# Designing an antibody against a DUF721 protein

Our target was the DUF721 domain-containing protein from a Bacteroidota bacterium: MKKGNQKTLGDAIEEYLKAFRLDGKLAETRAISSWEKLMGPAISKHTKSIYIKNKTLYISFDSAVLRKELSFAKDKIKSMLNKEAGIEVITEVFLS

Our starting antibody Fv, numbered sequentially along each chain (H: heavy, L: light, target residues unprefixed), was: VH: EVQLQQSGAELVKPGASVKLSCKASGYTFSFVEMHWVKQRPGQGLEWIGLIYPLLGEAYYNEKFKTRATLTVDKSSSTAYMQLSSLTSEDSAVYYCARAVVLEYGSGMDVWGTGTTVTVSS VL: QIVLTQSPALMAASPGEKVTITCSVSSSVSTSFLHWYQQKSETSPKPWIYGASNLASGVPIRFSGSGSGTSYSLTISSLEAEDAATYYCQQSWSSPYTFGGGTKLEIK

Structure prediction before any mutation:
């Protein structure tokens, strides 16, 4: 048995950071998995890739018309996906 | 004010086709879904399908897929539903209904006035 | 196909009473994709509650919605005569989108 169950301040900080990162990744997954349901079949069909990196949402489309239309809705996209995530996982949206 | 004006009542014979219209006003026709819903007299609501006007792409309830065709004319902001091979079971009120993409699961926030279709021999 | 079963199919209640209408969903849906519509005789349905709990514009605050997963409800805290209508739940989670069979609410 360890010398009691005492944790250093550094150990407690490290455990907190791991839990925080895991919760963040689960929230990102919830946001991304909601995309098809939130956007409907047409937008989902034309979405070629979608992922989050460093709180930036990256989405690519195979339709320039759709990409242009959605560029006017970046704030709504961000707000809806963060709501599905339960926390703020997105601060910027990049469309390609 | 957002409005959906539907075409007038139709009286048709079995086996015929009908084309219903739904003219949208008060918003841009892109960035929304236009849904079509059937209601038989004294009965509930049945989803036929939707069209995404920006792309002109339609998605159907399998029950209607072989007989229904959804189209749009973006220049006149008008959606259409054509229903073929009509039977007495198709006698109903047909609604168009708008859903805005990026709003609470695309609930239908504006409904048209409805078009009554009567199929009689 | 997701089946929505509303209960009761028909009810009557007196002005001032609390009314609860339920919608049972055959498989779990996210609350964002469960909606309610009000329809009065000879008129088009009206959006009433969307995303399970959000009141549509113009809906009186005596209405509320709740639920999650497979069980949802619409509640009227104090019934008024104008609330006599048929109420439909609807899911937009999975195609084909489906409606409940309706609950017809009458005033005693």
């Amino acid at each position: 048995m360890k010398k009691g169950n005492q944790k250093t301040l550094g150990d407690a900080i490290e455990e907190y950071l791991k839990a925080f990162r895991l919760d963040g990744k689960l929230a990102e997954t919830r946001a991304i998995s909601s995309w098809e349901k939130l956007m409907g079949p047409a937008i989902s069909k034309h979405t070629k890739s979608i992922y989050i990196k460093n709180k930036t949402l990256y989405i690519s489309f195979d339709s320039a018309v759709l990409r242009k239309e959605l560029s006017f809705a970046k704030d709504k996209i961000k707000s809806m996906l963060n709501k599905e995530a339960g926390i703020e996982v997105i601060t910027e949206v990049f469309l390609s | 004010e957002v409005q959906l004006q539907q075409s007038g009542a139709e009286l048709v014979k079995p086996g015929a086709s009908v084309k219903l219209s739904c003219k949208a006003s008060g918003y841009t026709f892109s960035f929304v879904e236009m849904h079509w819903v059937k209601q038989r007299p004294g009965q509930g609501l049945e989803w036929i399908g939707l069209i995404y006007p920006l792309l002109g792409e339609a998605y159907y309830n399998e029950k209607f897929k072989t007989r229904a065709t959804l189209t749009v004319d973006k220049s006149s902001s008008t959606a259409y539903m054509q229903l073929s091979s009509l039977t007495s079971e198709d006698s109903a009120v047909y609604y168009c209904a708008r859903a805005v993409v990026l709003e609470y699961g695309s609930g239908m926030d504006v409904w048209g006035t409805g078009t009554t279709v009567t199929v009689s021999s | 196909q997701i089946v929505l079963t509303q209960s009761p199919a028909l009810m009557a209640a007196s002005p001032g009473e609390k009314v609860t209408i339920t919608c049972s969903v055959s498989s779990s849906v996210s609350t964002s994709f469960l909606h309610w519509y009000q329809q009065k005789s000879e008129t088009s349905p009206k959006p009433w509650i969307y995303g399970a709990s959000n009141l549509a514009s113009g809906v009186p605050i005596r209405f509320s919605g709740s639920g999650s997963g497979t069980s949802y409800s619409l509640t009227i805290s104090s019934l008024e005569a104008e609330d006599a209508a048929t109420y439909y739940c609807q899911q937009s989670w999975s195609s084909p989108y489906t409606f409940g069979g309706g609950t017809k609410l009458e005033i005693k």

Every structure and binding effect here was predicted by computation, not measured in a laboratory.

## 1. H:A99S/L:W93Y

We began with two mutations. H:Ala99 had no lasting target contact, while L:Trp93 lay against Lys37 and made a backbone hydrogen bond to it. With this pair, predicted binding improved, and the mutant became our reference, the best design so far.

L:Tyr93 still met Lys37, and H:Ser99 found no steady partner. Elsewhere, H:Tyr104 gained contact with Leu38 and Met80, while L:Ser32 lost its hydrogen bond to Glu84. The loops may have resettled, but we could not credit either mutation alone.

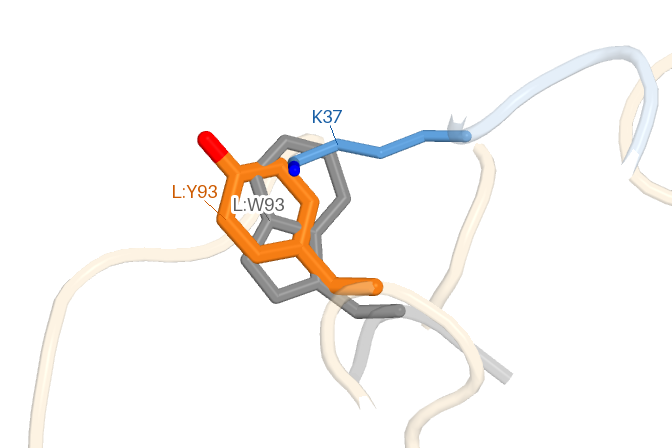
L:W93Y is shown with the old side chain gray, the new one orange and target Lys37 blue. These views use one predicted model apiece and draw its polar contacts as dashes; some don't hold up in repeat predictions, and the text doesn't count them.

## 2. H:F31Y

H:Phe31 rested on Glu69, Leu70 and Ala73 in a target helix. For the tyrosine mutant, predicted affinity fell, so we kept the reference.

H:Tyr31 held only Glu69, and neighboring H:Ser30 lost its hydrogen bond to that residue. The added hydroxyl probably suited the nonpolar Leu70 and Ala73 patch poorly.

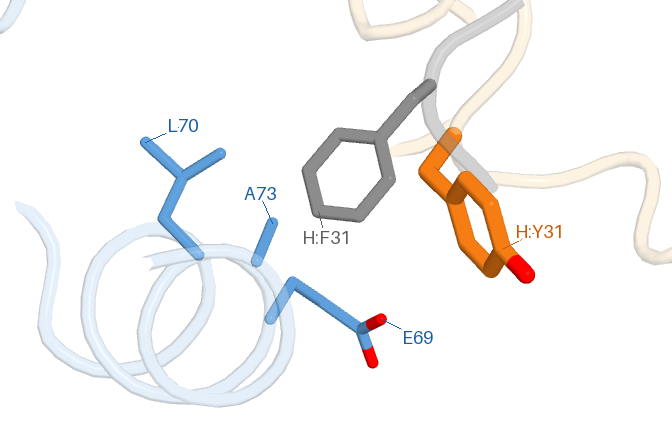
H:F31Y is shown with target Glu69, Leu70 and Ala73.

## 3. H:E57Q/H:L102I

H:Glu57 hydrogen-bonded to His46, and H:Leu102 sat against Met39 and Lys76. What this pair did to modelled binding was weaken it greatly, and we left both behind.

The mutant could not be placed reliably on the target, so its contacts were unknown. Losing the charge near His46, moving the branch in H:Leu102's side chain, or both could have been responsible.

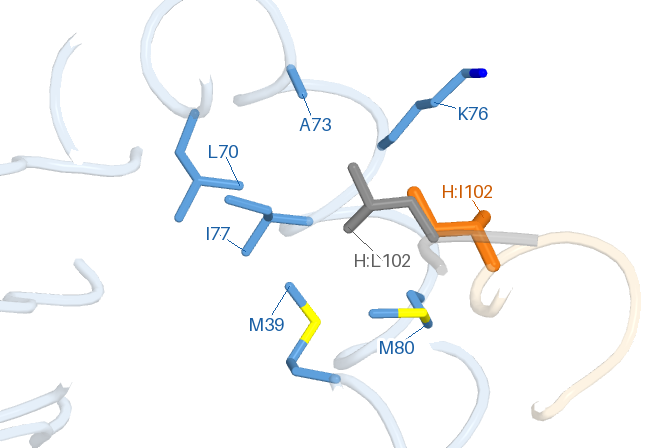
H:L102I is overlaid on the reference pose, among target residues including Met39, Lys76, Ile77 and Met80.

## 4. L:F33L

The ring of L:Phe33 touched Lys37 and Leu38. Per the model, leucine probably boosted affinity, and this mutant became the reference.

L:Leu33 leaned on Lys37, and no new contact explained the gain. Perhaps a smaller, nonaromatic side chain fitted more easily beside this helix.

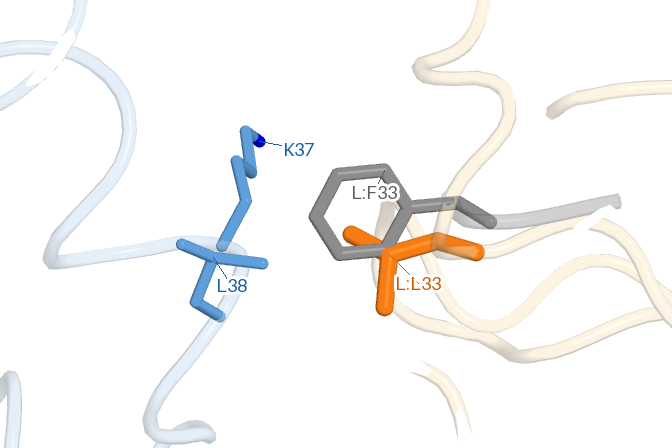
L:F33L is shown with target Lys37 and Leu38.

## 5. H:V101I

H:Val101, in the third heavy-chain loop, contacted Met39. On lengthening it to isoleucine, predicted binding was essentially unaffected, so valine stayed.

H:Ile101 met Ile43 instead, and L:Tyr93 lost a backbone hydrogen bond to Lys37. Trading one hydrophobic partner for another apparently offered little.

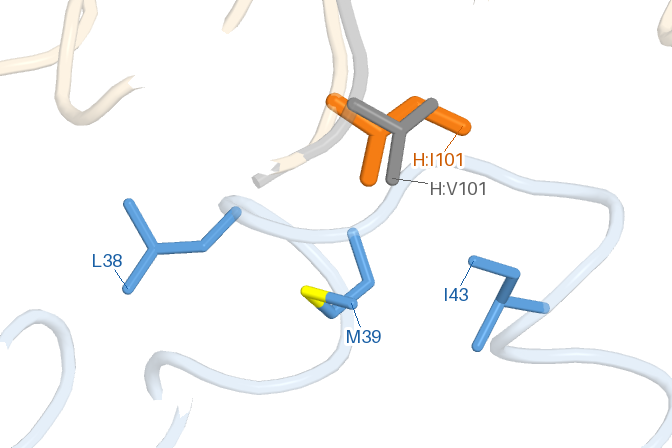
H:V101I is shown with target Leu38, Met39 and Ile43.

## 6. H:E33P/L:S94N

H:Glu33 only grazed Met39, Gly40 and Pro41, as L:Ser94 did Lys37. For this mutant, computed affinity fell sharply, and the reference stood.

L:Asn94 hydrogen-bonded to Lys37, but H:Pro33 had no stable contact, and the heavy chain lost packing against Val65, Lys45 and Met80. Proline restricts the backbone and may have distorted the site, although its effect was not isolated.

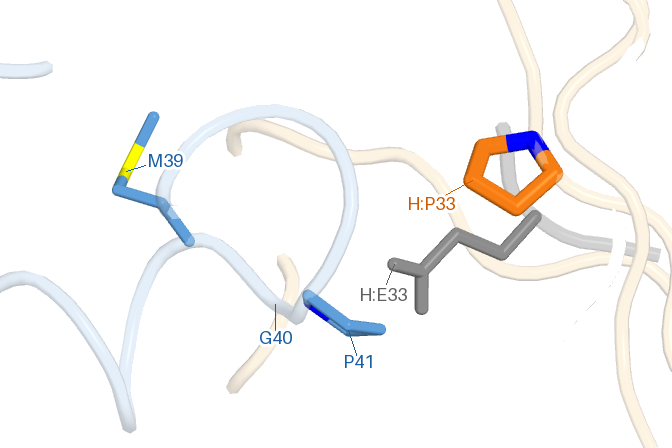
H:E33P is shown with target Met39, Gly40 and Pro41.

## 7. H:F31L/L:S95T

In the reference, H:Phe31 touched Glu69 and Ala73, while L:Ser95 had no consistent partner. What these mutations did to predicted binding was strengthen it, and we carried both forward.

H:Leu31 settled on Leu70, L:Thr95 reached Pro41, and H:Leu102 picked up Ile77, though L:Tyr93 lost its backbone hydrogen bond to Lys37. Better nonpolar packing, from either mutation or both, plausibly outweighed that loss.

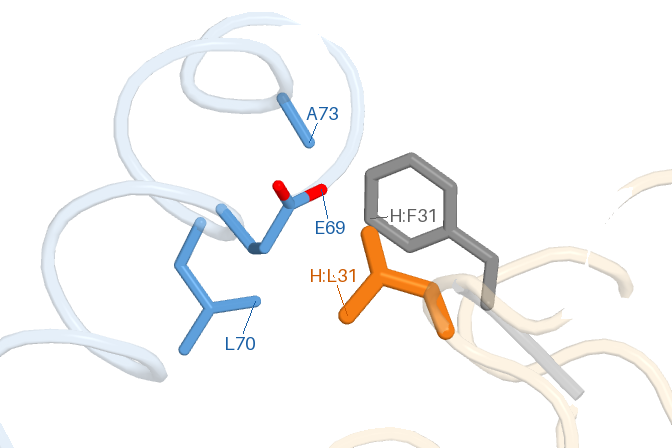
H:F31L is shown with target Glu69, Leu70 and Ala73.

## 8. H:V101I/L:S92I

H:Val101 now lay against Met39 and Ile43, and L:Ser92 brushed Lys37. Per the model, the two isoleucines probably did not alter affinity, and we kept neither.

Both positions retained their partners, while H:Tyr52 gained Leu66. The extra bulk seemed to find little useful space to fill.

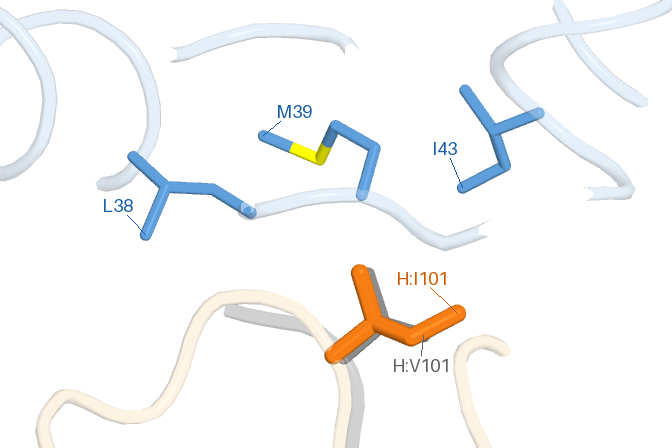
H:V101I is shown beside target Leu38, Met39 and Ile43.

## 9. H:S106N

H:Ser106 made no persistent contact with the target. With asparagine there, predicted binding was about the same, and the reference stood.

H:Asn106 hydrogen-bonded to the backbone of Leu38. That bond may only have repaid the cost of taking both polar groups out of water.

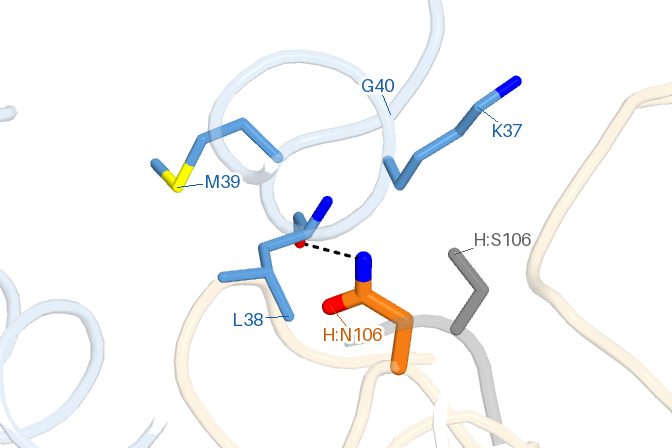
H:S106N is shown with target Lys37 through Gly40.

## 10. H:S30R/L:Y93S

H:Ser30 hydrogen-bonded to Glu69, and L:Tyr93 rested on Lys37. For this mutant, expected affinity stayed level with the reference, which we retained.

H:Arg30 formed a salt bridge with Glu69 and touched Phe72, whereas L:Ser93 scarcely reached Lys37. H:Leu54 and H:Leu55 also let go of Leu66 and His46, respectively. Gains and losses may have cancelled, or all may have been small.

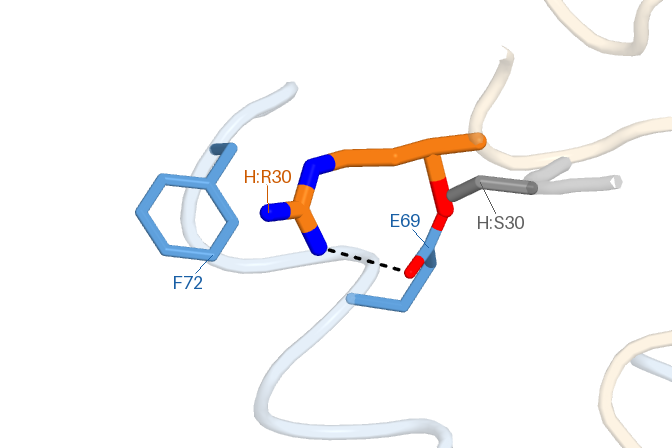
H:S30R is shown with target Glu69 and Phe72.

## 11. L:L33Y

L:Leu33 sat against Lys37 and Leu38 in the reference. What tyrosine did to computed binding was weaken it, so leucine stayed.

L:Tyr33 touched the same residues, so contacts alone gave no explanation. But phenylalanine had also trailed leucine, suggesting that aromatic rings fitted awkwardly here.

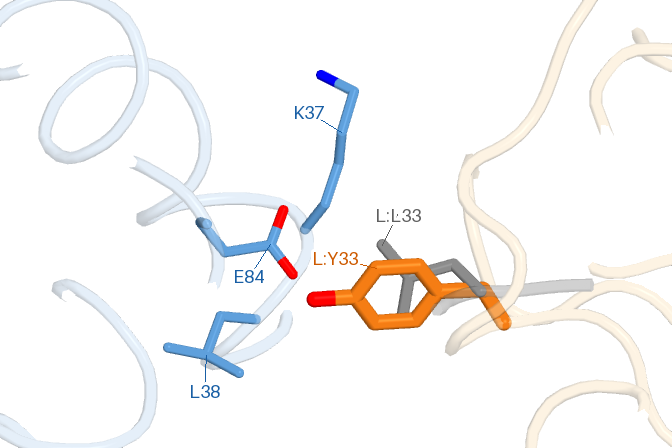
L:L33Y is shown with target Lys37, Leu38 and Glu84.

## 12. L:S32A

L:Ser32 made a hydrogen bond to Glu84. Per the model, removing its hydroxyl probably left affinity unchanged, and we kept serine.

L:Ala32 only skimmed Leu38 and Glu84, while H:Tyr104 gained contact with Glu84. The bond was apparently either minor or readily compensated.

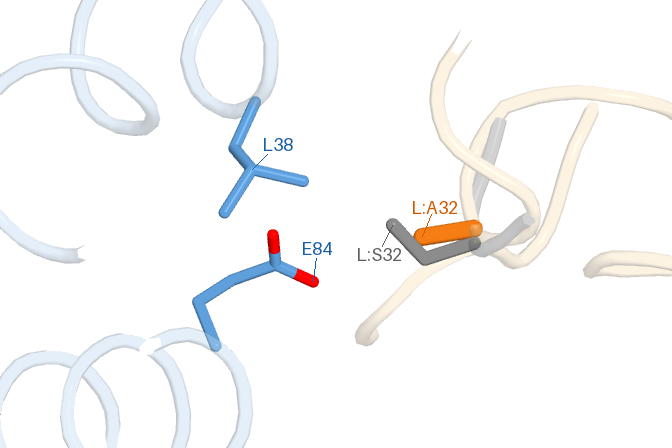
L:S32A is shown with target Leu38 and Glu84.

## 13. L:Y93V

L:Tyr93 lay alongside Lys37. On replacing it with valine, predicted binding was largely unaffected, and tyrosine remained.

L:Val93 still pressed against Lys37, which suggested that this contact did not require a ring.

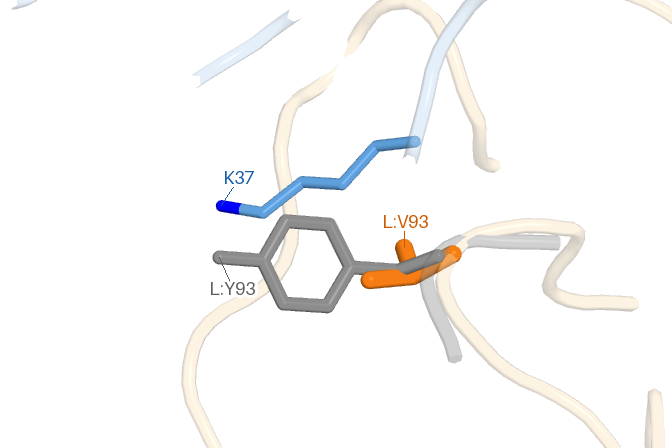
L:Y93V is shown with target Lys37.

## 14. H:L50R/H:Y104S

H:Leu50 contacted Pro41, and H:Tyr104 leaned on Lys83. For this mutant, predicted affinity fell far below the reference, and we dropped both mutations.

H:Arg50 still met Pro41, but H:Ser104 only grazed Leu38 and Met80, and H:Tyr59 lost Lys45. A charge beside nonpolar proline, the missing aromatic ring, or both could have been costly.

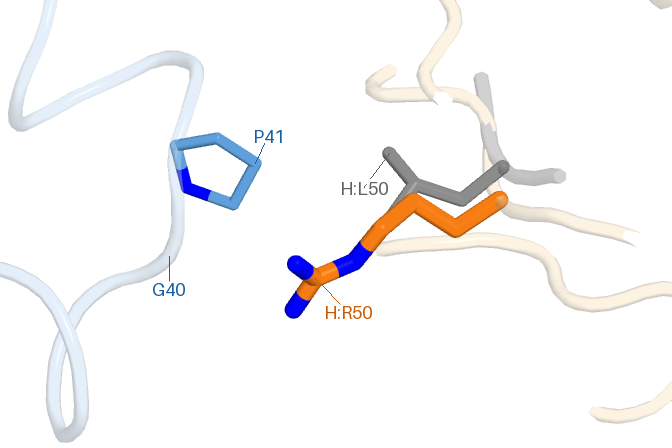
H:L50R is shown with target Gly40 and Pro41.

## 15. L:L33A/L:T95A

L:Leu33 touched Lys37 and Leu38, and L:Thr95 touched Pro41. What trimming both did to modelled binding was leave it much as it was, so the reference stood.

L:Ala33 just brushed Leu38, and L:Ala95 had no steady contact. These light-chain contacts seemed to add little, and avoiding a ring at position 33 may have mattered more than filling the space.

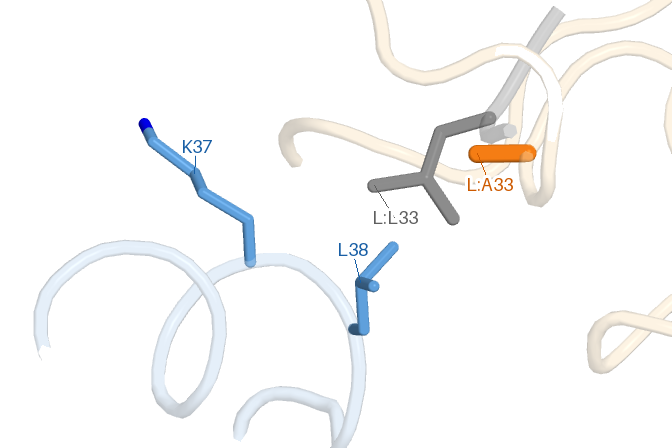
L:L33A is shown with target Lys37 and Leu38.

## 16. H:Y52R

H:Tyr52 covered Ala42 and Ile43. Per the model, arginine probably lowered affinity substantially, and we kept tyrosine.

H:Arg52 retained Ala42 and formed a salt bridge with Glu69, but gave up Ile43. H:Leu31 gained a backbone hydrogen bond to Glu69, while H:Ser30 lost its bond there, H:Leu54 lost Leu66 and H:Leu55 lost His46. The new polar contacts apparently could not replace the disrupted packing.

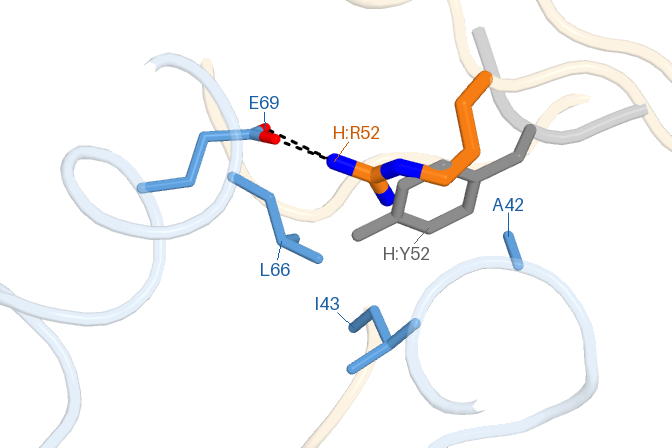
H:Y52R is shown with target Ala42, Ile43, Leu66 and Glu69.

## What the predictions favored

Our best design was mutant 7, carrying H:F31L/H:A99S/L:F33L/L:W93Y/L:S95T. Its interface was confidently modelled, and it was predicted to bind far better than the starting antibody.

Its sequence was: VH: EVQLQQSGAELVKPGASVKLSCKASGYTFSLVEMHWVKQRPGQGLEWIGLIYPLLGEAYYNEKFKTRATLTVDKSSSTAYMQLSSLTSEDSAVYYCARSVVLEYGSGMDVWGTGTTVTVSS VL: QIVLTQSPALMAASPGEKVTITCSVSSSVSTSLLHWYQQKSETSPKPWIYGASNLASGVPIRFSGSGSGTSYSLTISSLEAEDAATYYCQQSYSTPYTFGGGTKLEIK

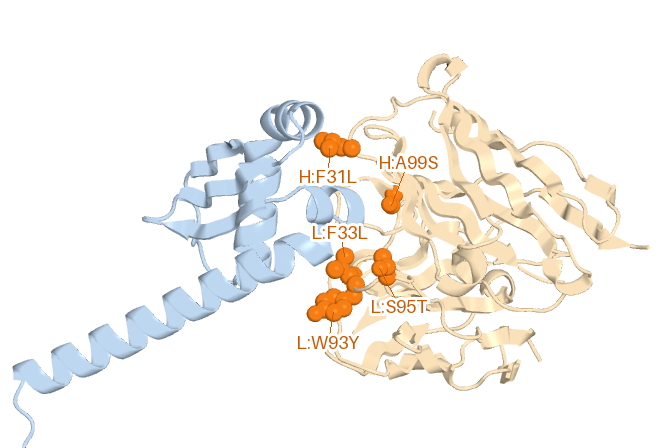
The final complex is shown with the target pale blue, the binder pale orange and the mutated side chains as orange spheres.

So what did this target want? The predictions favored hydrophobic heavy-chain packing on its helices: H:Leu50 on Pro41, H:Tyr52 on Ala42 and Ile43, H:Val101 and H:Leu102 around Met39, H:Leu54 and H:Leu55 on Val65, and H:Leu31 on Leu70. Acidic H:Glu57 and H:Glu103 paired with His46 and Lys76, though neither was tested alone.

On the light chain, the predictions favored a modest, nonaromatic side chain at position 33, beside Lys37 and Leu38, and tolerated smaller residues at 32, 93 and 95.

They disfavored tyrosine in place of H:Leu31 or L:Leu33, arginine in place of H:Tyr52, and the pairs H:E57Q/H:L102I, H:E33P/L:S94N and H:L50R/H:Y104S. Above all, they favored preserving nonpolar fit over adding hydrogen bonds or salt bridges.